Q: A glutamate sits on an acidic helix of this target, a DUF2634 domain-containing protein from Priestia, and a nanobody is modelled against that helix and the nearby strands.

The target sequence is MISPKLENGDLVMKDGNLIMISGDEELIQSVQSILRTRKGEFFLDPDYGLSYDNLLSKGASEAEIRDDIIEALSKDDRIGAVTNISFVKEGRTLKISLTIQKQDETELTIDEVGLNA

The starting nanobody is DVQLQASGGGSVQAGGSLRLSCVASQNISNFYNMGWYRQVPGSQRERVALITRRGTYYAGSVEGRFTISRDNAKNSIYLQMNNLKPEDSAVYYCRAADDKLYWGQGTQVTVSS

In silico complex, binder last:
Amino acid sequence: MISPKLENGDLVMKDGNLIMISGDEELIQSVQSILRTRKGEFFLDPDYGLSYDNLLSKGASEAEIRDDIIEALSKDDRIGAVTNISFVKEGRTLKISLTIQKQDETELTIDEVGLNA
Amino acid sequence: DVQLQASGGGSVQAGGSLRLSCVASQNISNFYNMGWYRQVPGSQRERVALITRRGTYYAGSVEGRFTISRDNAKNSIYLQMNNLKPEDSAVYYCRAADDKLYWGQGTQVTVSS
């Protein structure tokens, strides 16, 4: 998969051209994008993104939130497993850290994805 | 610990069908997900189908031909493989995940033209 590089949601340009990324860098960016997109926001794929209903609820269990994260990432078949999911609430910001295991069982750690929902 | 036993492989002509079964040693409702993977010699394992608590997901190459299902009472998942093609020939593995990953032994599927 090849995708344009993003920083803070903005396309990154060099000499008037988009910077393109692939491999692990693209996969990490894809995961971050999924987690930051509220399910239903993307009209071309309404199932794209993360359900925020449980994250915003005071009564939701960690298991329900884990299931939401696993479901959001499960559409990407490059992701074999999602493990080590943790949450840190810092004021109004919730941060998610997780490990993805690729099809070859190598791991990528995605640290402190900030969710401002 | 968790043990997964896959079965149901075999030889079939192109266009045929097979059904794989995977039996777990514990209650499968405790897993975040389970799935089927396949591997041909010299290649990495690839995800064929995944079943979560909320849905099912398929590799594009098998979508519409393969169906993953779950029977909690039998602690089992299944893969119904229809309209098999020679490129579906592989060793198929059952996988389960909670905070750890668990792999079953493979079952060979061979599709001849």

How is each substitution judged?

A: Structures and effects on binding are all computed, not measured. Each step is compared with the running best. Numbering is sequential along each chain, with no antibody scheme.

Q: The binder's Tyr32, in CDR1, rests against target Arg66 and Ile70. What does Y32Q do?

A: Predicted affinity is much higher, and the substitution is kept. Gln32 touches target Ile70 and Ala81 and hydrogen-bonds to the Val82 backbone, while binder Asn33 gains a bond to the target's Gly80 backbone. The slimmer amide probably lets the loop engage this strand.

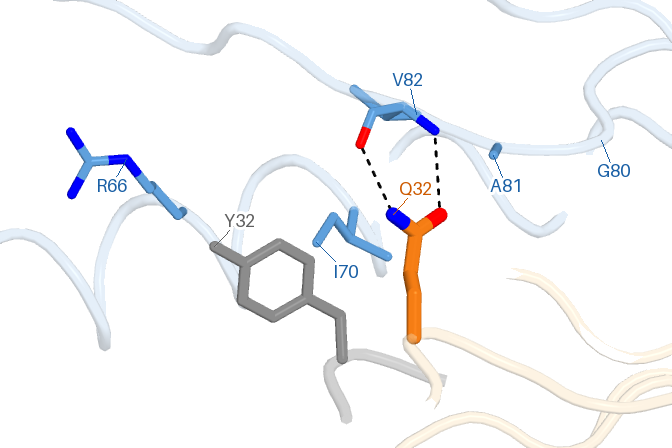
Y32Q near target Arg66, Ile70 and Val82, with the old side chain gray, the new one orange and target residues blue. Each close-up shows one of several predicted models, with close polar atoms joined by dashes; the discussion ignores those that don't recur across predictions.

Q: In CDR2, Thr52 and Tyr57 both hydrogen-bond to target Glu71, and the tyrosine also meets Ser74 and Lys75. What about T52L+Y57V?

A: The pair outperforms in silico and is carried forward. Leu52 lies against target Glu71 and Ser74, and Val57 against Lys75. Binder Arg54 gains a salt bridge to Glu71, which may repay the lost hydrogen bonds, though neither substitution can be credited alone.

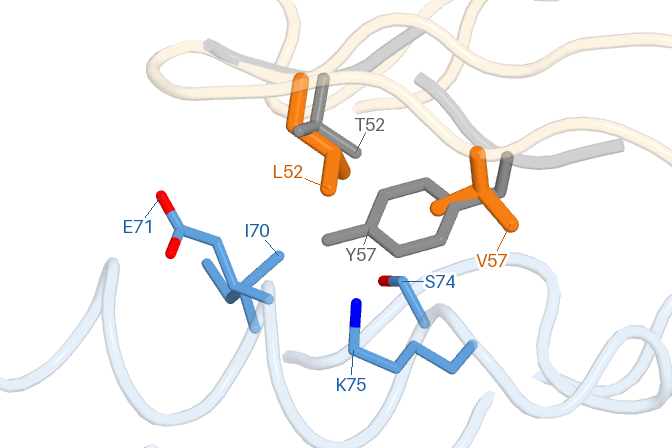
T52L+Y57V beside target Glu71, Ser74 and Lys75.

Q: Arg54 now pairs with target Asp68 and Glu71 and touches Asp67. How does R54S fare?

A: It is expected to hurt, so arginine stays. Serine offers only a hydrogen bond to Glu71, probably a poor trade for positive charge on an acidic surface.

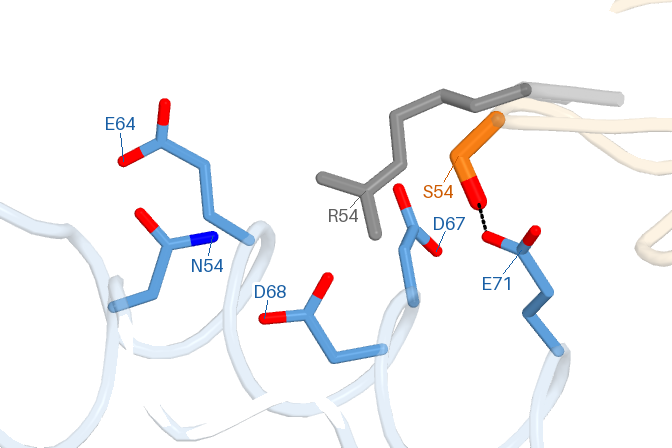
R54S with target Asp67, Asp68 and Glu71.

Q: Binder Gly55 has no lasting contact with the target. And G55A?

A: This is predicted to be beneficial and joins the running best. The added methyl group meets target Glu71, perhaps filling a small gap or steadying CDR2.

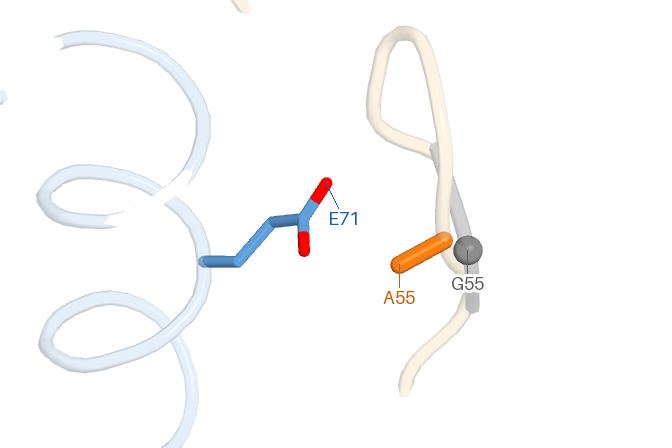
G55A next to target Glu71.

Q: Gln32 contacts target Ile70, Ala81 and Val82, bonding to the valine's backbone. What happens with Q32M?

A: Predicted affinity is far lower. Methionine retains only the Ile70 contact, and binder Asn33 and Arg95 lose their bonds to target Gly80 and Gln103. Similar length apparently cannot replace the amide.

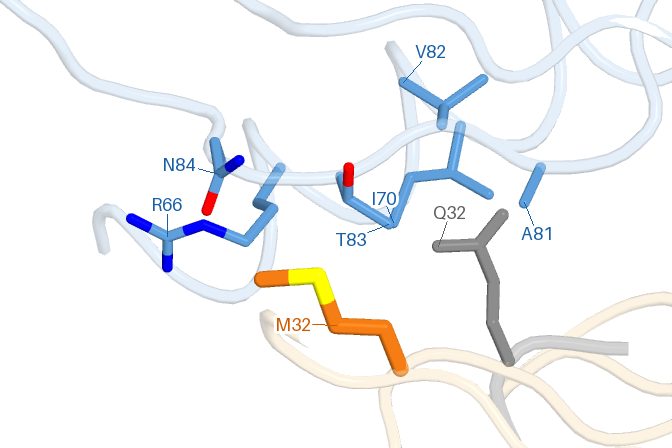
Q32M among target Ile70, Ala81 and Val82.

Q: Arg95 in CDR3 hydrogen-bonds to target Gln103. What of R95Y?

A: It underperforms badly in silico. The nanobody shifts, Tyr95 meets target Ala81, and binder Gln32 loses its bond to target Val82. New backbone bonds form elsewhere, but they seem not to make up for the displacement.

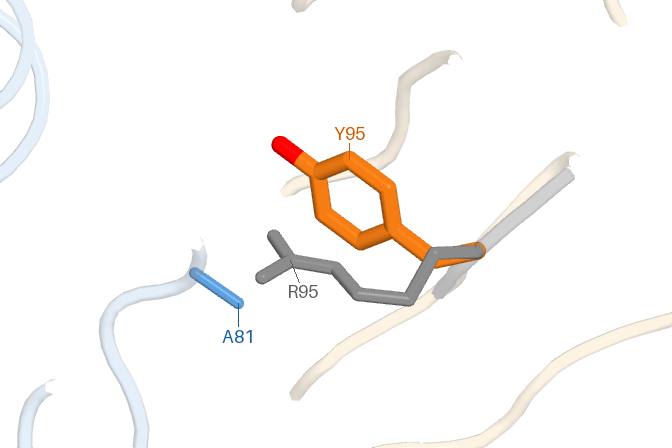
R95Y near target Ala81, with the old binder laid onto the new pose.

Q: Gln32 still holds the target's Val82 backbone in the running best. What does Q32W give?

A: A strongly deleterious result is predicted. The binder repositions, with Trp32 against target Arg66 and Thr83, and CDR1's bonds to Val82 and Gly80 disappear. The ring is probably too bulky to fit as glutamine does.

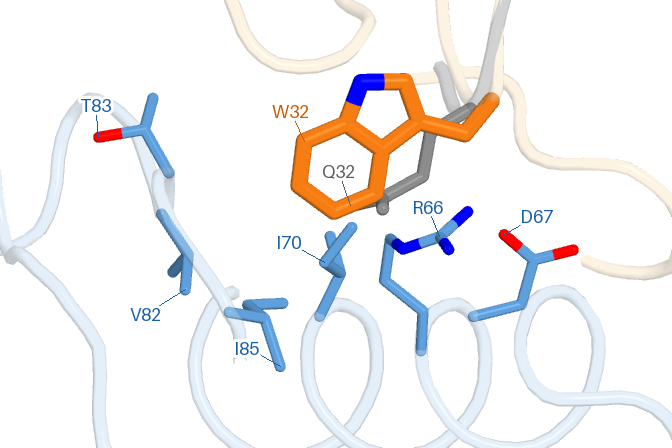
Q32W near target Arg66, Ile70 and Thr83, with the old binder laid onto the new pose.

Q: Asp99 in CDR3 bonds through its own backbone to target Gln101. Does D99Q matter?

A: It is predicted to be neutral and is not adopted. Gln99 adds a contact with target Thr83 and keeps the backbone bond, which presumably depends little on the side chain.

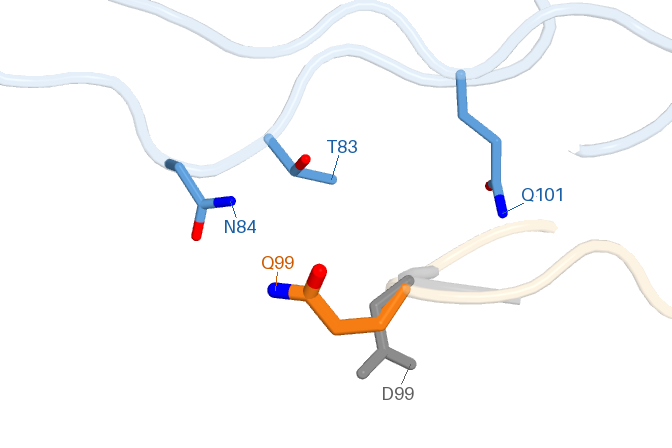
D99Q beside target Thr83 and Gln101.

Q: Binder Leu52 covers target Glu71 and Ser74, and its neighbor Arg53 forms a salt bridge with Asp67. How about L52P+R53F?

A: This step is expected to hurt greatly. No reliable binding arrangement emerges, so new contacts cannot be described. Proline may distort the loop while phenylalanine removes a useful charge, but their effects cannot be separated.

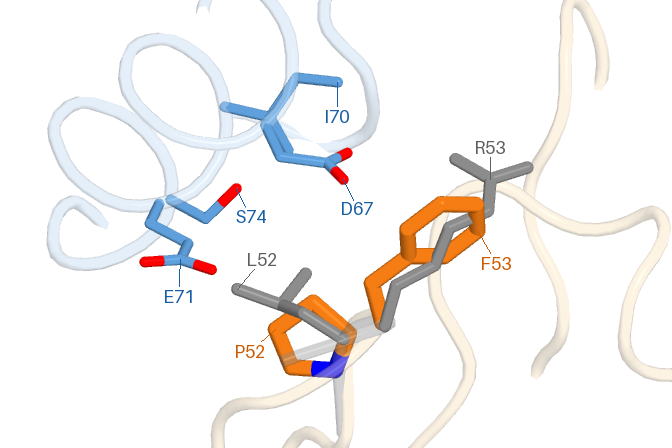
L52P+R53F laid onto the earlier design's pose, near target Asp67, Glu71 and Ser74.

Q: Binder Leu50 only grazes target Ser74. What follows from L50F?

A: Computed affinity drops sharply. Phe50 finds no stable partner on the target, and the contacts do not explain so large a loss.

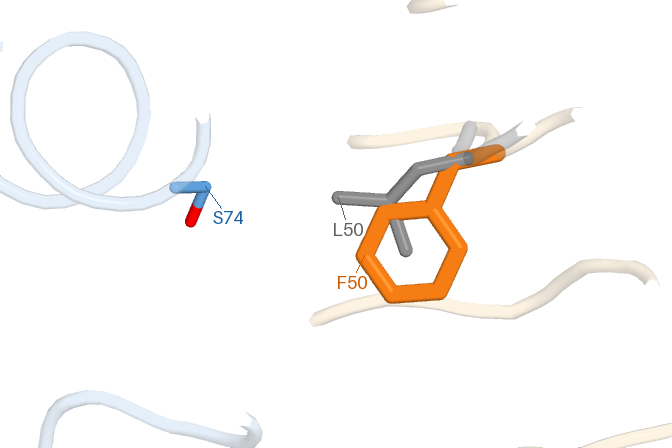
L50F near target Ser74.

Q: L50S+R54H replaces that same leucine and the arginine bridging target Asp68 and Glu71. What is the result?

A: The pair falls far behind in silico. Ser50 makes no steady contact, and His54 hydrogen-bonds to Glu71 without either salt bridge. Lost charge plausibly contributes, though the serine may too.

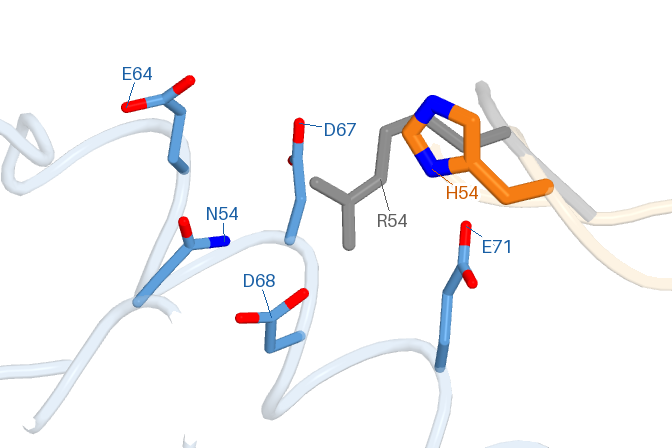
R54H with target Asp67, Asp68 and Glu71.

Q: Asp98 in CDR3 brushes target Ala81, Thr83 and Gln101. And D98V?

A: Predicted affinity is lower. Val98 has no regular contact, and binder Asp99 and Leu101 both lose hold of target Gln101. The aspartate may therefore help shape the loop.

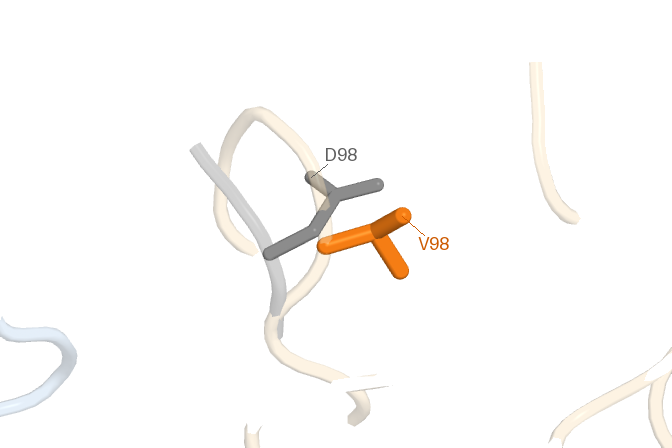
D98V, with no target residue close enough to draw.

Q: Binder Asp99 has its backbone bond to target Gln101, and Lys100 lightly touches that glutamine and Glu105. What does D99E+K100Y do?

A: Expected binding is about unchanged, and the running best stands. The bond and light contacts persist, although binder Leu101 leaves target Gln101. Both substituted side chains seem peripheral.

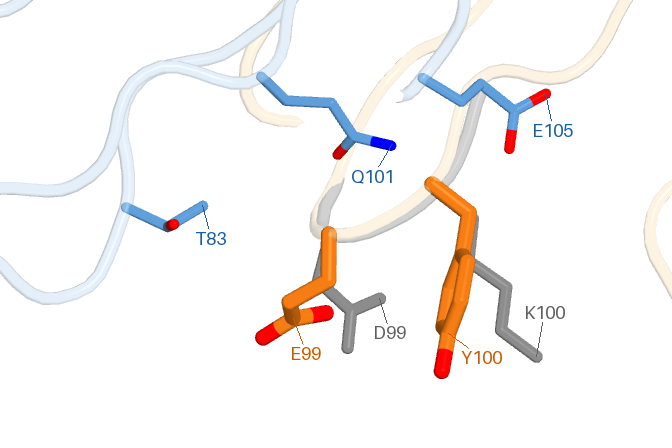
D99E+K100Y beside target Thr83, Gln101 and Glu105.

Q: Asn33 in CDR1 bonds to the target's Gly80 backbone. How does N33L compare?

A: It is predicted to be highly deleterious. Leu33 merely skims target Ser74 and Gly80. Leucine is close in size but has no side-chain hydrogen bonding, the likely cause.

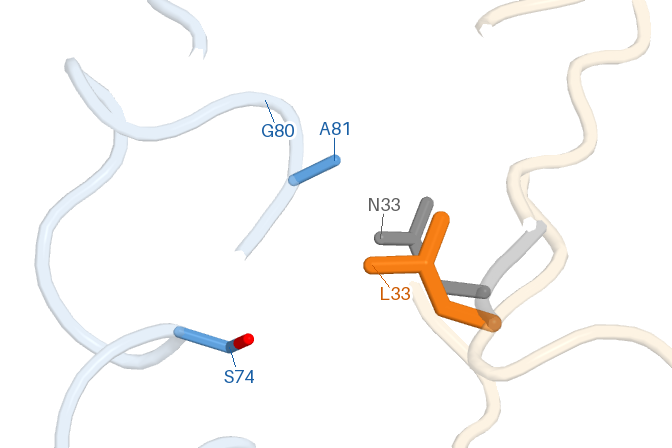
N33L near target Ser74, Gly80 and Ala81.

Q: Binder Gln32 bonds to target Val82, and Ala55 leans on the target's Glu71. What about Q32E+A55V?

A: Together they underperform by a wide margin in silico. The nanobody moves, Glu32 pairs with target Arg66 instead, and Val55 scarcely reaches Glu71. Charged glutamate cannot donate a hydrogen bond as glutamine can, which may matter, but valine could share the blame.

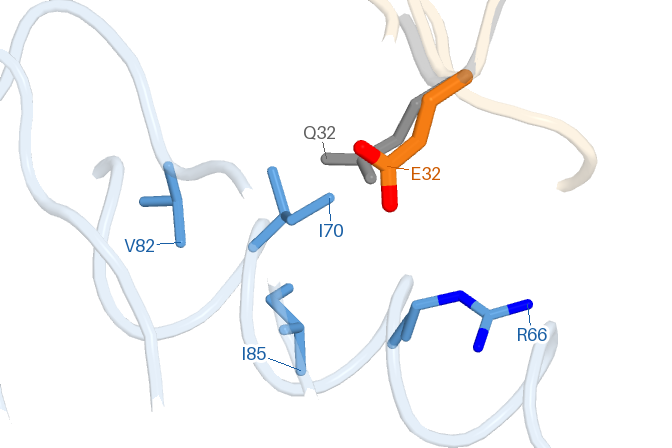
Q32E near target Arg66, Ile70 and Val82, with the old binder laid onto the new pose.

Q: Binder Leu52 and Ala55 both touch target Glu71, the leucine also reaching Ser74. And L52K+A55S?

A: Modelled affinity is much lower. Lys52 hydrogen-bonds to target Ser74 and the Glu71 backbone, and Ser55 to Glu71. However, binder Arg54 loses its Glu71 salt bridge and Asn33 its bond to target Gly80, so the new polar contacts may displace better ones.

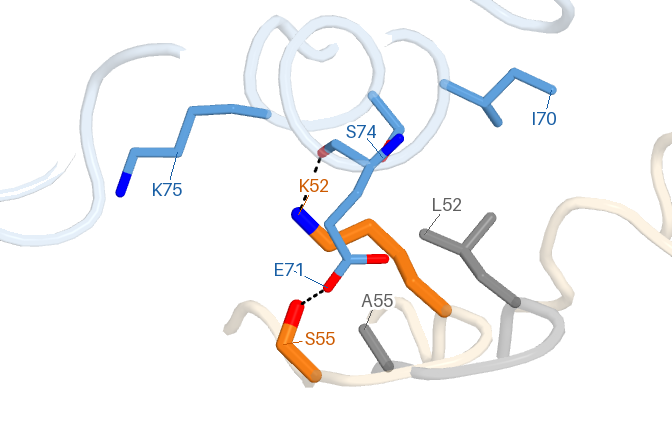
L52K+A55S beside target Glu71 and Ser74.

Q: What does R54E do, where the binder's arginine pairs with target Asp68 and Glu71?

A: It is expected to hurt severely. Glu54 forms neither bridge and hardly touches Glu71. Repulsion between like charges would explain a larger penalty than serine's.

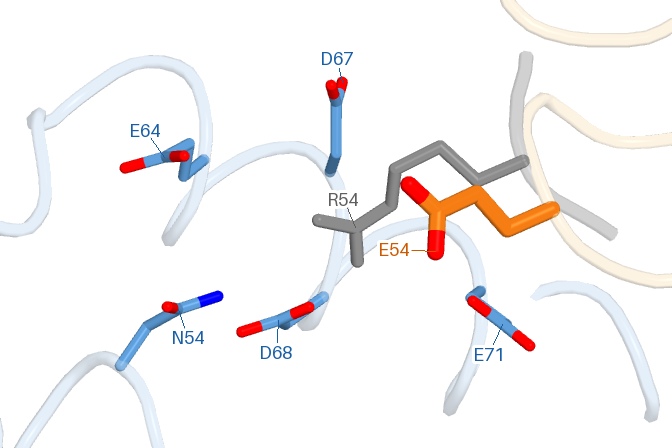
R54E with target Asp67, Asp68 and Glu71.

Q: And L50Y, at the binder leucine that just reaches target Ser74?

A: It underperforms heavily in silico. Tyr50 does settle against Ser74, so the contacts leave this unexplained. Both aromatic rings tried here might crowd the binder's own surface.

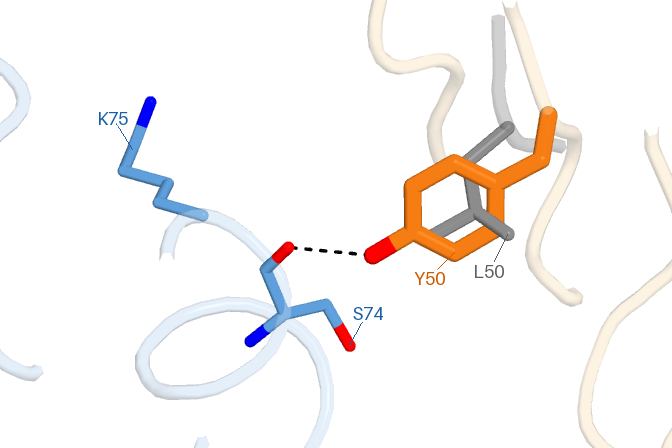
L50Y near target Ser74 and Lys75.

Q: Which design is best overall?

A: The one carrying Y32Q+T52L+G55A+Y57V, with a confidently modelled interface and predicted binding far better than the start's.

Its sequence is DVQLQASGGGSVQAGGSLRLSCVASQNISNFQNMGWYRQVPGSQRERVALILRRATVYAGSVEGRFTISRDNAKNSIYLQMNNLKPEDSAVYYCRAADDKLYWGQGTQVTVSS

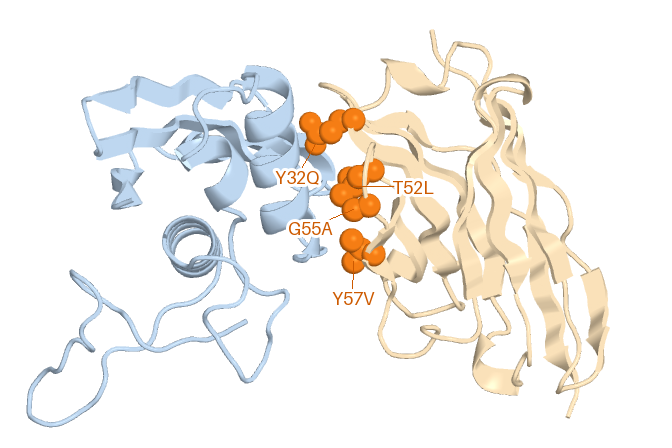
The whole final complex, with the target pale blue, the binder pale orange and side chains that differ from the start as orange spheres.

Q: What does this target want from a binder?

A: The predictions favor amides at binder positions 32 and 33, glutamine and asparagine, bonding to the target backbone at Val82 and Gly80. Against the acidic helix they favor Arg54, bridging target Asp68 and Glu71, and a small alanine at 55. Binder Leu52, Val57 and Arg53 also suit the helix, though they are tested only in paired substitutions. In CDR3, Arg95 and Asp98 appear worth keeping, while positions 99 and 100 tolerate the changes tried.

The predictions disfavor aromatic rings at binder positions 32, 50 and 95, nonpolar replacements for the CDR1 amides, and removing or reversing the charge at 54.